# Side-chain replacements in a minibinder against a Nocardia recombinase domain

The target is a resolvase/invertase-type recombinase catalytic domain-containing protein from Nocardia, and its sequence may represent just one domain.

Target sequence: MTFLALGYLRTDVSRQQREWDEARIRSLARRLGYDLADTIACDADDPVQVQRLMETVHELDVEAVIVPTADHFDEHTVPAELIKVTDVITVAPEQTFARWSTGALPRHD

Starting binder, 68 residues: SMSEAIARFPPEIRELVLELRAGKETGAMSYEERRAFARHIRHVLQAMPEVPQATRDSVWDVLRELVQ

Predicted starting complex, target first:
Amino acid sequence: MTFLALGYLRTDVSRQQREWDEARIRSLARRLGYDLADTIACDADDPVQVQRLMETVHELDVEAVIVPTADHFDEHTVPAELIKVTDVITVAPEQTFARWSTGALPRHD
Amino acid sequence: SMSEAIARFPPEIRELVLELRAGKETGAMSYEERRAFARHIRHVLQAMPEVPQATRDSVWDVLRELVQ
């Protein structure tokens, strides 16, 4: 699998919409040319949600994490520590928070 | 063919994809460099909302080939 992605959601944010959120994550992954490896669902009480997500990102070497909305993160904000290591993509609104550069960049001016 | 697909890409995408292809064919880009370059191409394409999905799907297929 060349372009892996992970879905991520909080069950306390999705609530009764969980299946819809999973479906729209899968649909966006397909449209953007990713292979969706899994969708990780966390409870509100998980004290290491983002750190555990980052460990999985590293283990699977994924290109992107896809979430339904930024509301699935604390303070409704995509964490900087996550976008340091992977692209983060929201479904609604559709937006990519681009992974920070760490080296071999194409030349642009 | 890949060359025919690339010829139909938007000009900015086509130029970047050709650069990636050359980097792979000459050995100038490692696997990780090609991954990072493909990520850049994805970001450029995401900023082009007018591009039809069929063209995006073709770009994805080409990128998969050139990164591996």
């Amino acid at each position: 699998m060349t372009f892996l992605a992970l879905g991520y959601l909080r069950t306390d944010v999705s609530r009764q919409q969980r299946e819809w959120d999973e479906a729209r994550i899968r649909s966006l992954a397909r449209r953007l040319g990713y292979d969706l490896a899994d969708t990780i669902a966390c409870d509100a009480d998980d004290p290491v949600q983002v750190q555990r997500l980052m460990e999985t990102v590293h283990e699977l070497d994924v290109e992107a994490v896809i979430v339904p909305t930024a509301d699935h993160f604390d303070e409704h904000t995509v964490p900087a520590e996550l976008i340091k290591v992977t692209d983060v993509i929201t479904v609604a609104p559709e937006q990519t928070f681009a992974r920070w550069s760490t080296g071999a960049l194409p030349r642009h001016d | 063919s890949m060359s025919e697909a690339i010829a139909r890409f938007p000009p900015e995408i086509r130029e970047l994809v050709l650069e990636l292809r050359a980097g792979k064919e000459t050995g100038a880009m490692s696997y990780e460099e090609r991954r990072a370059f493909a990520r850049h191409i994805r970001h450029v394409l995401q900023a082009m909302p007018e591009v039809p999905q069929a063209t995006r799907d073709s770009v994805w297929d080409v990128l998969r080939e050139l990164v591996q």

All structures and binding changes described here are computed, and none is confirmed by measurement.

## The site

The binder initially meets the target through its third and fourth helices. Helix 4 lies against target T2, F3 and the stretch from R31 to G33, where a helix gives way to a loop. Helix 3 also touches F3 and that loop, and reaches the target's acidic D61, E63 and D87, along with residues toward its C-terminus. Each candidate carries one replacement in the binder and is compared with the best design so far.

## H43Q

Binder H43, in helix 3, hydrogen-bonds to target D87 and packs against D87 and A98. With glutamine in its place, predicted binding worsens. Q43 only grazes target A98, suggesting that its flexible amide does not reproduce the ring's fit against D87. The starting design stays in place.

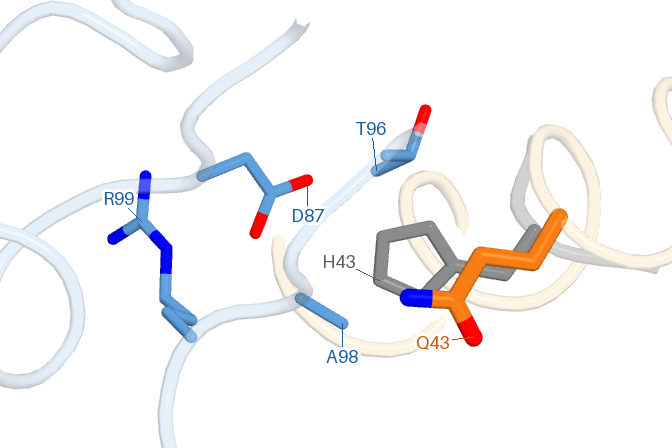
H43Q near target D87, T96, A98 and R99, with the old side chain in gray, the new one in orange and target residues in blue. Each close-up shows one of several predicted models, with close polar atoms joined by dashes; the discussion ignores those that don't recur across predictions.

## Q46W

Binder Q46, in helix 3, touches target T96 and hydrogen-bonds to it. Judged against the starting design, Q46W confers improved predicted binding. Tryptophan gives up that bond but spreads across target D87, I89, T96 and A98, probably burying more nonpolar surface. This candidate becomes the best design so far.

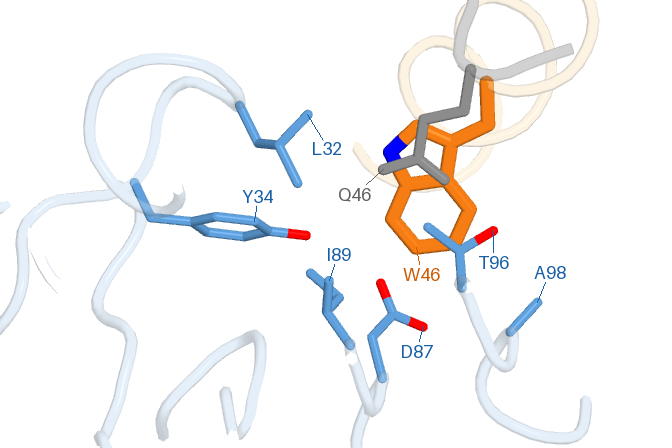
Q46W with target L32, Y34, D87, I89, T96 and A98.

## R39N

Binder R39, in helix 3, forms a salt bridge with target E63 while lying against the like-charged R99. According to the model, asparagine here likely has no effect on binding. The pose shifts: N39 rests on target F3, and binder R35 trades target D61 for T2 and F3. New contacts and relief from repulsion may offset the lost salt bridges. R39 is retained.

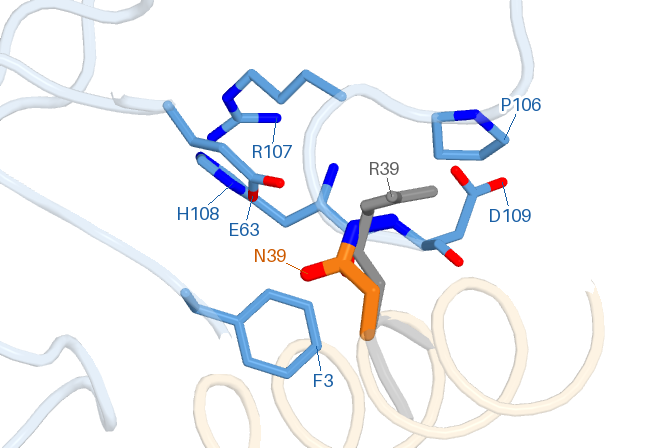
R39N near target F3, E63 and P106 to D109, with the old binder laid onto the new pose.

## E33D

In the best design so far, binder E33 of helix 3 rests against target P106. The E33D variant is expected to keep about the same affinity. The shorter aspartate merely brushes target L105, so the proline contact appears dispensable when the negative charge is preserved. The replacement is not carried forward.

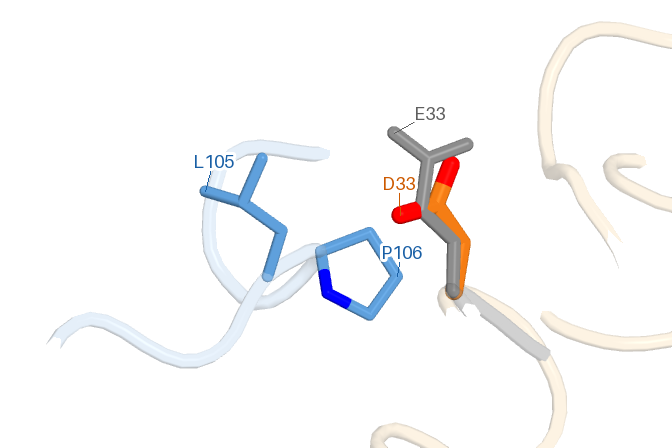
E33D beside target L105 and P106.

## E33K

Lysine reverses the charge of binder E33, the residue touching target P106. The predicted binding outlook is negative. K33 makes no lasting contact with the target, but aspartate also has little, so charge is the likelier explanation, though no specific charge pairing accounts for it. E33 stays.

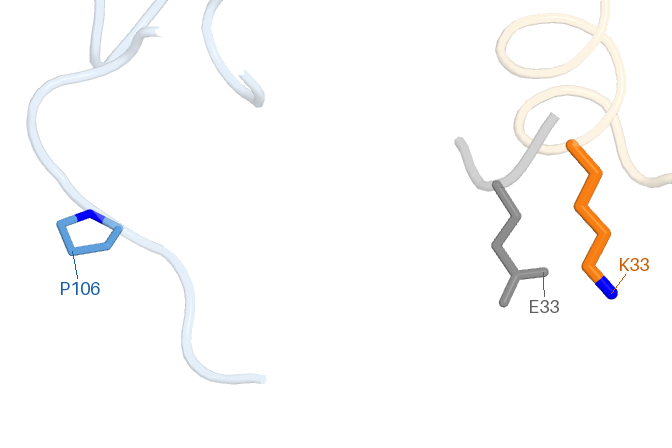
E33K beside target P106.

## L63I

Binder L63, in helix 4, packs against target F3, and isoleucine is its isomer. The change greatly hurts predicted binding. I63 still touches F3, while binder W46 leaves target D87 and A98 for Y34. The contacts do not explain so large a loss; branching close to the backbone may disturb the helix or its packing. L63 is kept.

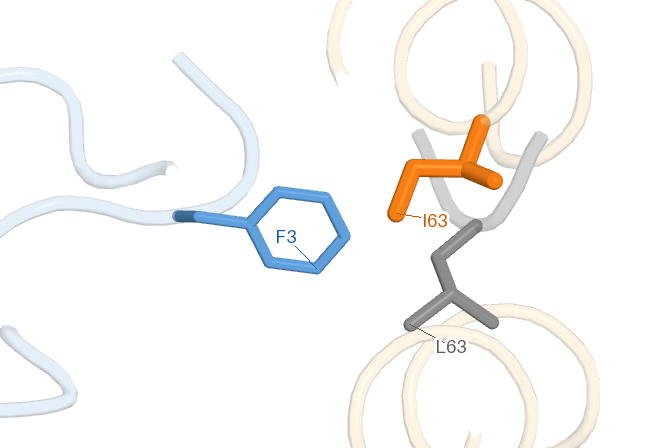
L63I against target F3.

## W60T

Binder W60, in helix 4, hydrogen-bonds to the backbone of target R31 and covers L32 and G33. When threonine takes over, predicted binding worsens. T60 touches target F3 and G33 but no longer reaches R31 or L32, and is probably too small to cover this end of the target helix. The candidate is set aside.

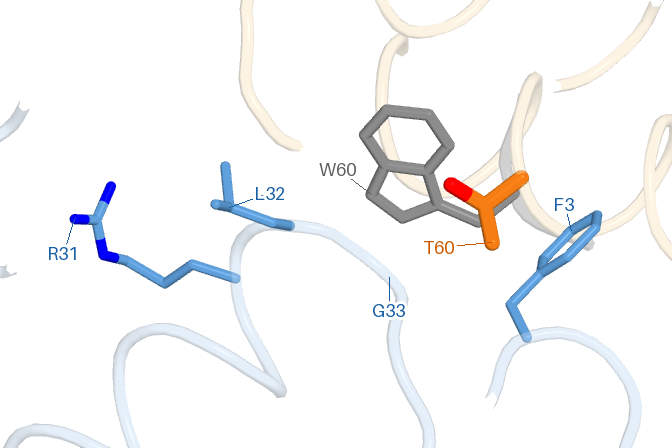
W60T with target F3, R31, L32 and G33.

## R42H

Binder R42, in helix 3, hydrogen-bonds to the backbone of target L32 and lies against Y34. Compared with the best design so far, R42H confers greatly diminished binding in the prediction. H42 touches only target F3, and binder H43 and W46 both lose target D87. A short, rigid side chain seems to fit poorly here. R42 remains.

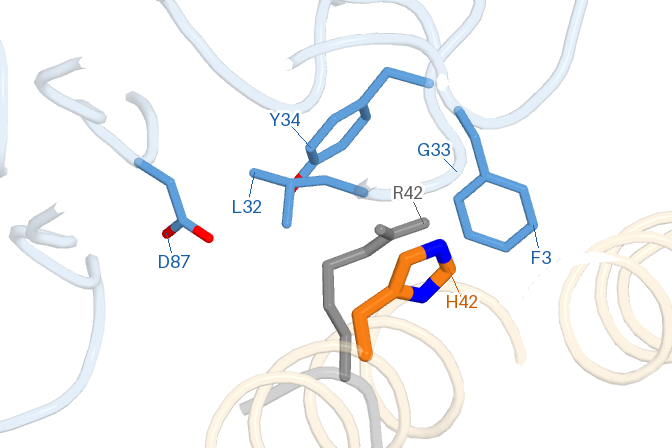
R42H with target F3, L32, G33, Y34 and D87.

## R42M

Methionine offers a long, uncharged alternative to binder R42 and its contacts with target L32 and Y34. The model indicates that binding is likely unaffected. In a shifted pose, M42 packs against target F3 and G33, while binder R35 moves from target D61 to T2 and F3. Length and flexibility may therefore matter more than charge at position 42. The best design so far is unchanged.

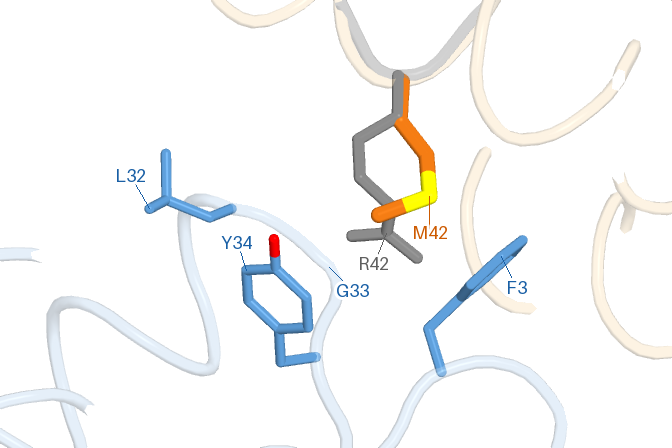
R42M near target F3, L32, G33 and Y34, with the old binder laid onto the new pose.

## E33Y

Tyrosine puts an aromatic ring where binder E33 meets target P106. This variant is predicted to lose affinity. Y33 touches more of the target, namely L105, P106 and H108, but the pose shifts and binder R35 loses its hydrogen bond to the backbone of target D61. Together with the aspartate and lysine results, this suggests that an acid serves better here than extra packing. E33 is retained.

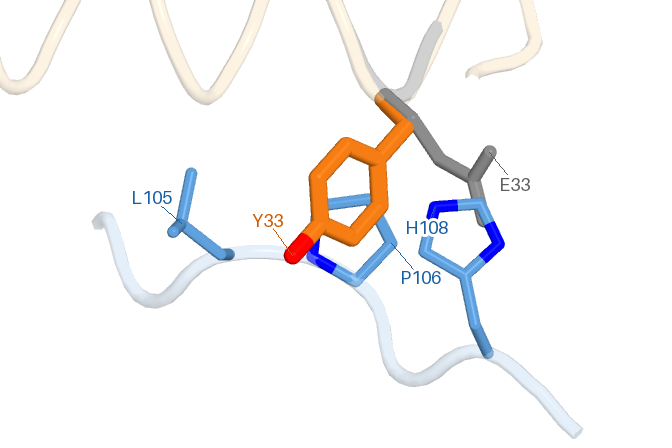
E33Y near target L105, P106 and H108, with the old binder laid onto the new pose.

## H43N

Asparagine brings a short amide to binder position 43, where histidine bonds to target D87 and touches A98. The computed outlook for binding is strongly negative. N43 has no persistent target contact, the pose shifts, and binder W46 also leaves D87. Neither amide reaches that aspartate, which may be why both fall short of histidine. H43 stays.

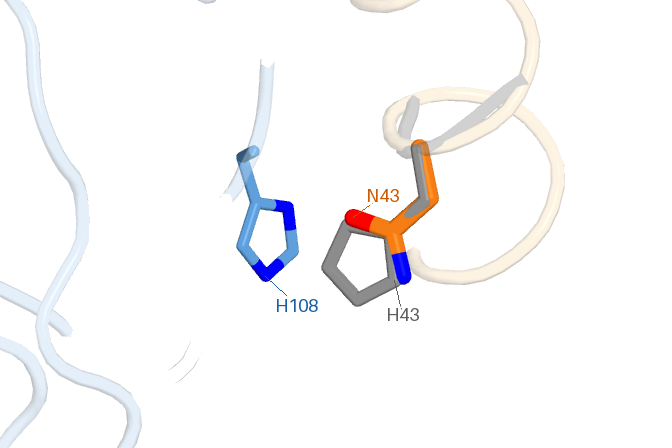
H43N near target H108, with the old binder laid onto the new pose.

## Q53F

Binder Q53, in helix 4, lies against target R31 and hydrogen-bonds to its backbone. Changing it to phenylalanine hurts predicted binding severely. F53 scarcely reaches target R30 and R31, and in the shifted pose binder R42 loses its bond to target L32. Backbone carbonyls at a helix end often welcome a hydrogen-bond donor, which a phenyl ring cannot supply. Q53 is kept.

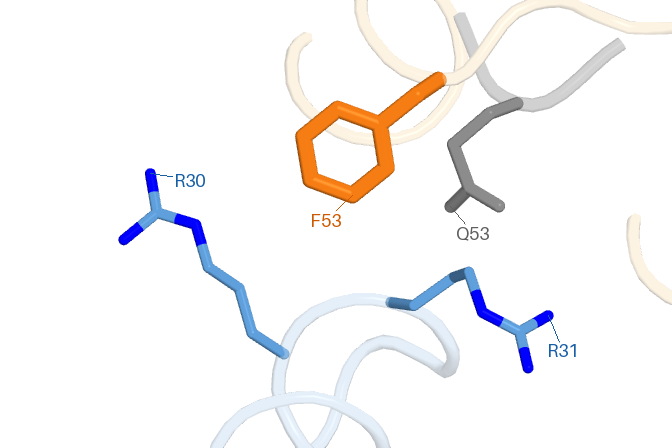
Q53F beside target R30 and R31.

## R42L

Leucine places a branched, nonpolar side chain where binder R42 meets target L32 and Y34. Predicted binding worsens sharply. The model finds no reliable arrangement for the complex, so new contacts cannot be assigned. Since methionine is tolerated, the shorter reach or branching of leucine is a likelier cause than the missing charge. The candidate is dropped.

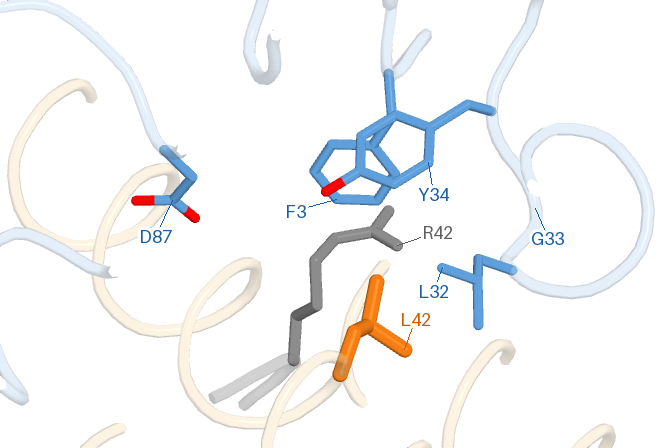
R42L with target F3, L32, G33, Y34 and D87.

## W60Y

Tyrosine substitutes a smaller aromatic ring for binder W60, which bonds to the backbone of target R31 and covers L32 and G33. Relative to the best design so far, W60Y confers improved predicted binding. Y60 preserves these contacts and adds packing against R31. The pose also shifts: binder R39 leaves target E63 and R99 for a salt bridge with D87, binder R42 pairs with E63, and binder E32 moves away from the like-charged target D61. Better charge pairing may thus contribute alongside the local fit. The best design so far now carries Q46W and W60Y.

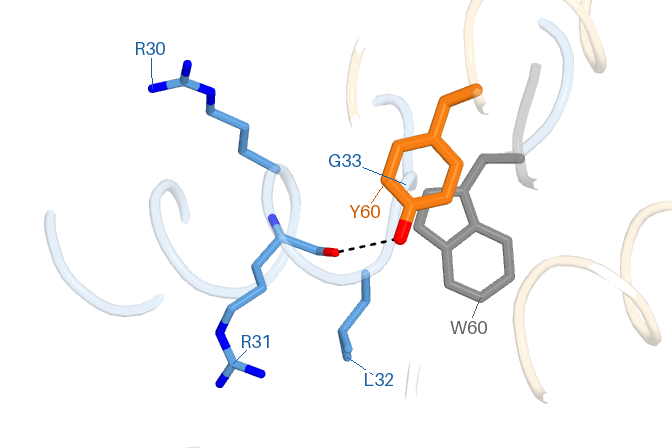
W60Y with target R30, R31, L32 and G33.

## W46Q

In the new pose, binder W46 hydrogen-bonds to the backbone of target L32 and packs against L32 and Y34. Restoring glutamine, the model says, likely diminishes binding. Q46 bonds to target T96 again, and the pose shifts, breaking the salt bridges from binder R39 to target D87 and binder R42 to target E63. Tryptophan is favored with either ring at position 60, plausibly for its broad packing surface, and is retained.

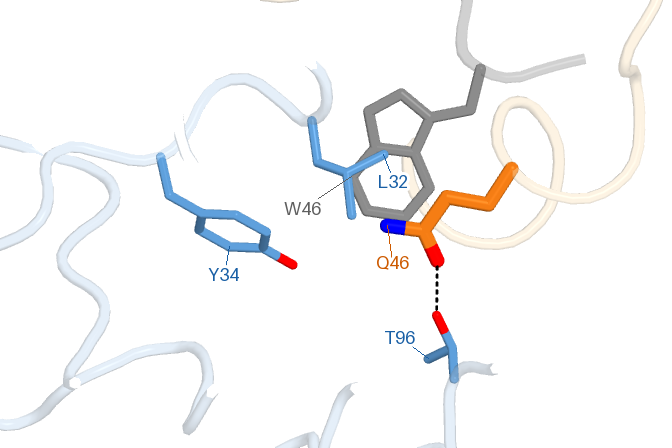
W46Q with target L32, Y34 and T96.

## Y60F

Phenylalanine removes just the hydroxyl from binder Y60, which bonds to the backbone of target R31 and covers R31 to G33. The variant is expected to lose affinity. F60 keeps the packing but lacks the hydrogen bond; binder R39 also loses its salt bridge to target D87, and binder R64 its bond to target G33. A polar group on the ring appears useful, so Y60 stays.

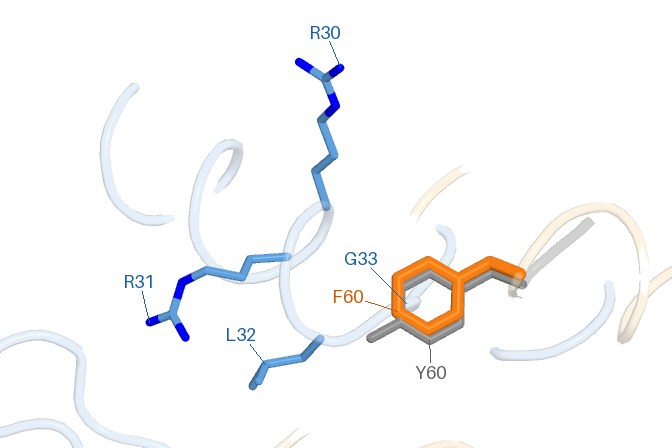
Y60F with target R30, R31, L32 and G33.

## V67W

Binder V67, near the end of helix 4, sits against target T2 and F3. With tryptophan here, the predicted outlook is strongly negative. W67 touches the same residues, but binder L63 loses target F3, binder R64 loses target T2, and binder R35 loses its bond to the backbone of target D61. The bulky ring probably crowds its neighbors off the target. V67 is kept.

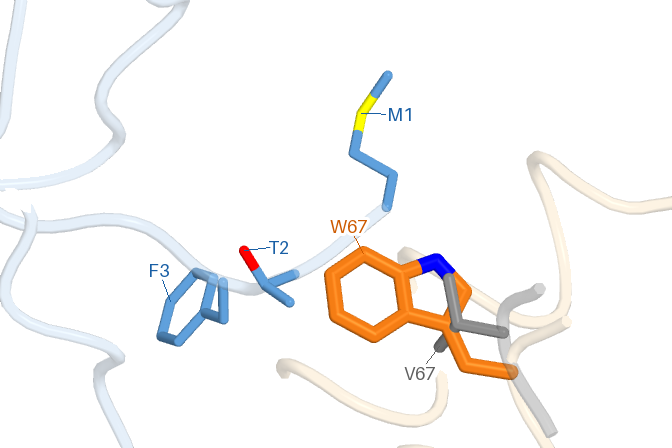
V67W beside target M1, T2 and F3.

## Y60H

Histidine brings a smaller polar ring to binder position 60, where tyrosine bonds to target R31 and covers R31 to G33. The change is neutral for predicted binding. H60 touches only target G33, and binder Q53 and R64 lose bonds to the target backbone. The contacts do not explain this tolerance, but the bond to R31 is evidently not essential. Y60 remains in place.

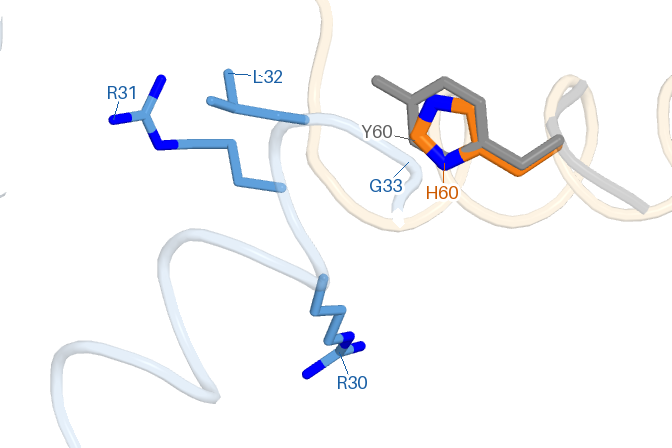
Y60H with target R30, R31, L32 and G33.

## Q68N

Binder Q68, in the loop after helix 4, hydrogen-bonds to target T2. With the shorter asparagine, predicted binding holds. N68 makes the same bond, perhaps because a mobile chain end can accommodate either length. The replacement is not adopted.

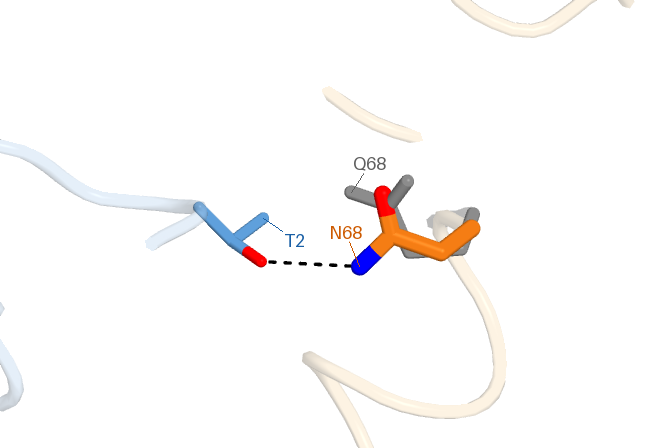
Q68N beside target T2.

## The resulting design

The best design overall carries Q46W and W60Y. It is predicted to bind better than the starting design, and its interface is modelled with confidence.

Final sequence: SMSEAIARFPPEIRELVLELRAGKETGAMSYEERRAFARHIRHVLWAMPEVPQATRDSVYDVLRELVQ

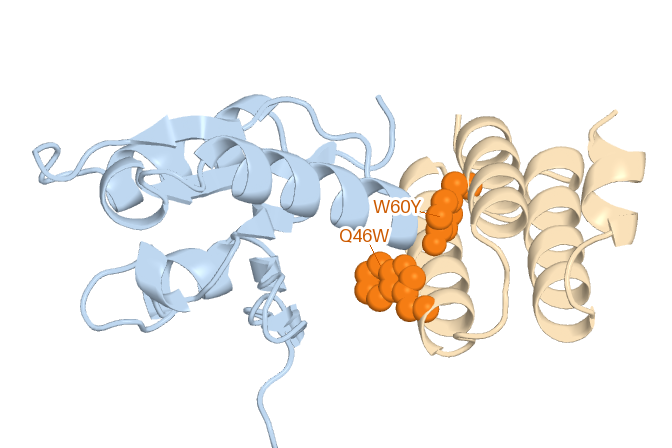
The whole final complex, with the target in pale blue, the binder in pale orange and side chains that differ from the start as orange spheres.

## What this target wants from a binder

The predictions favor a binder that covers target R30 to Y34 and offers hydrogen bonds to the backbone there. Tryptophan suits binder position 46, and glutamine suits 53. Position 60 prefers a ring with a polar group: tyrosine and histidine do best, while phenylalanine and threonine fall short.

Around target T2 and F3, the modelled interface uses the modest nonpolar side chains of binder A38, L63 and V67. Either amide serves at position 68. Salt bridges surround this packing, joining binder R35 to target D61 and E63, R39 to D87, R42 to E63, and R64 to D35, while binder D57 pairs with target R30. Not every charge appears necessary: in the earlier pose, position 39 accepts asparagine and position 42 accepts methionine. That pose also favors an acid at 33 and histidine at 43, although neither is among the final contacts.

The predictions argue most strongly against histidine or leucine at binder position 42, asparagine at 43, phenylalanine at 53, isoleucine at 63 and tryptophan at 67.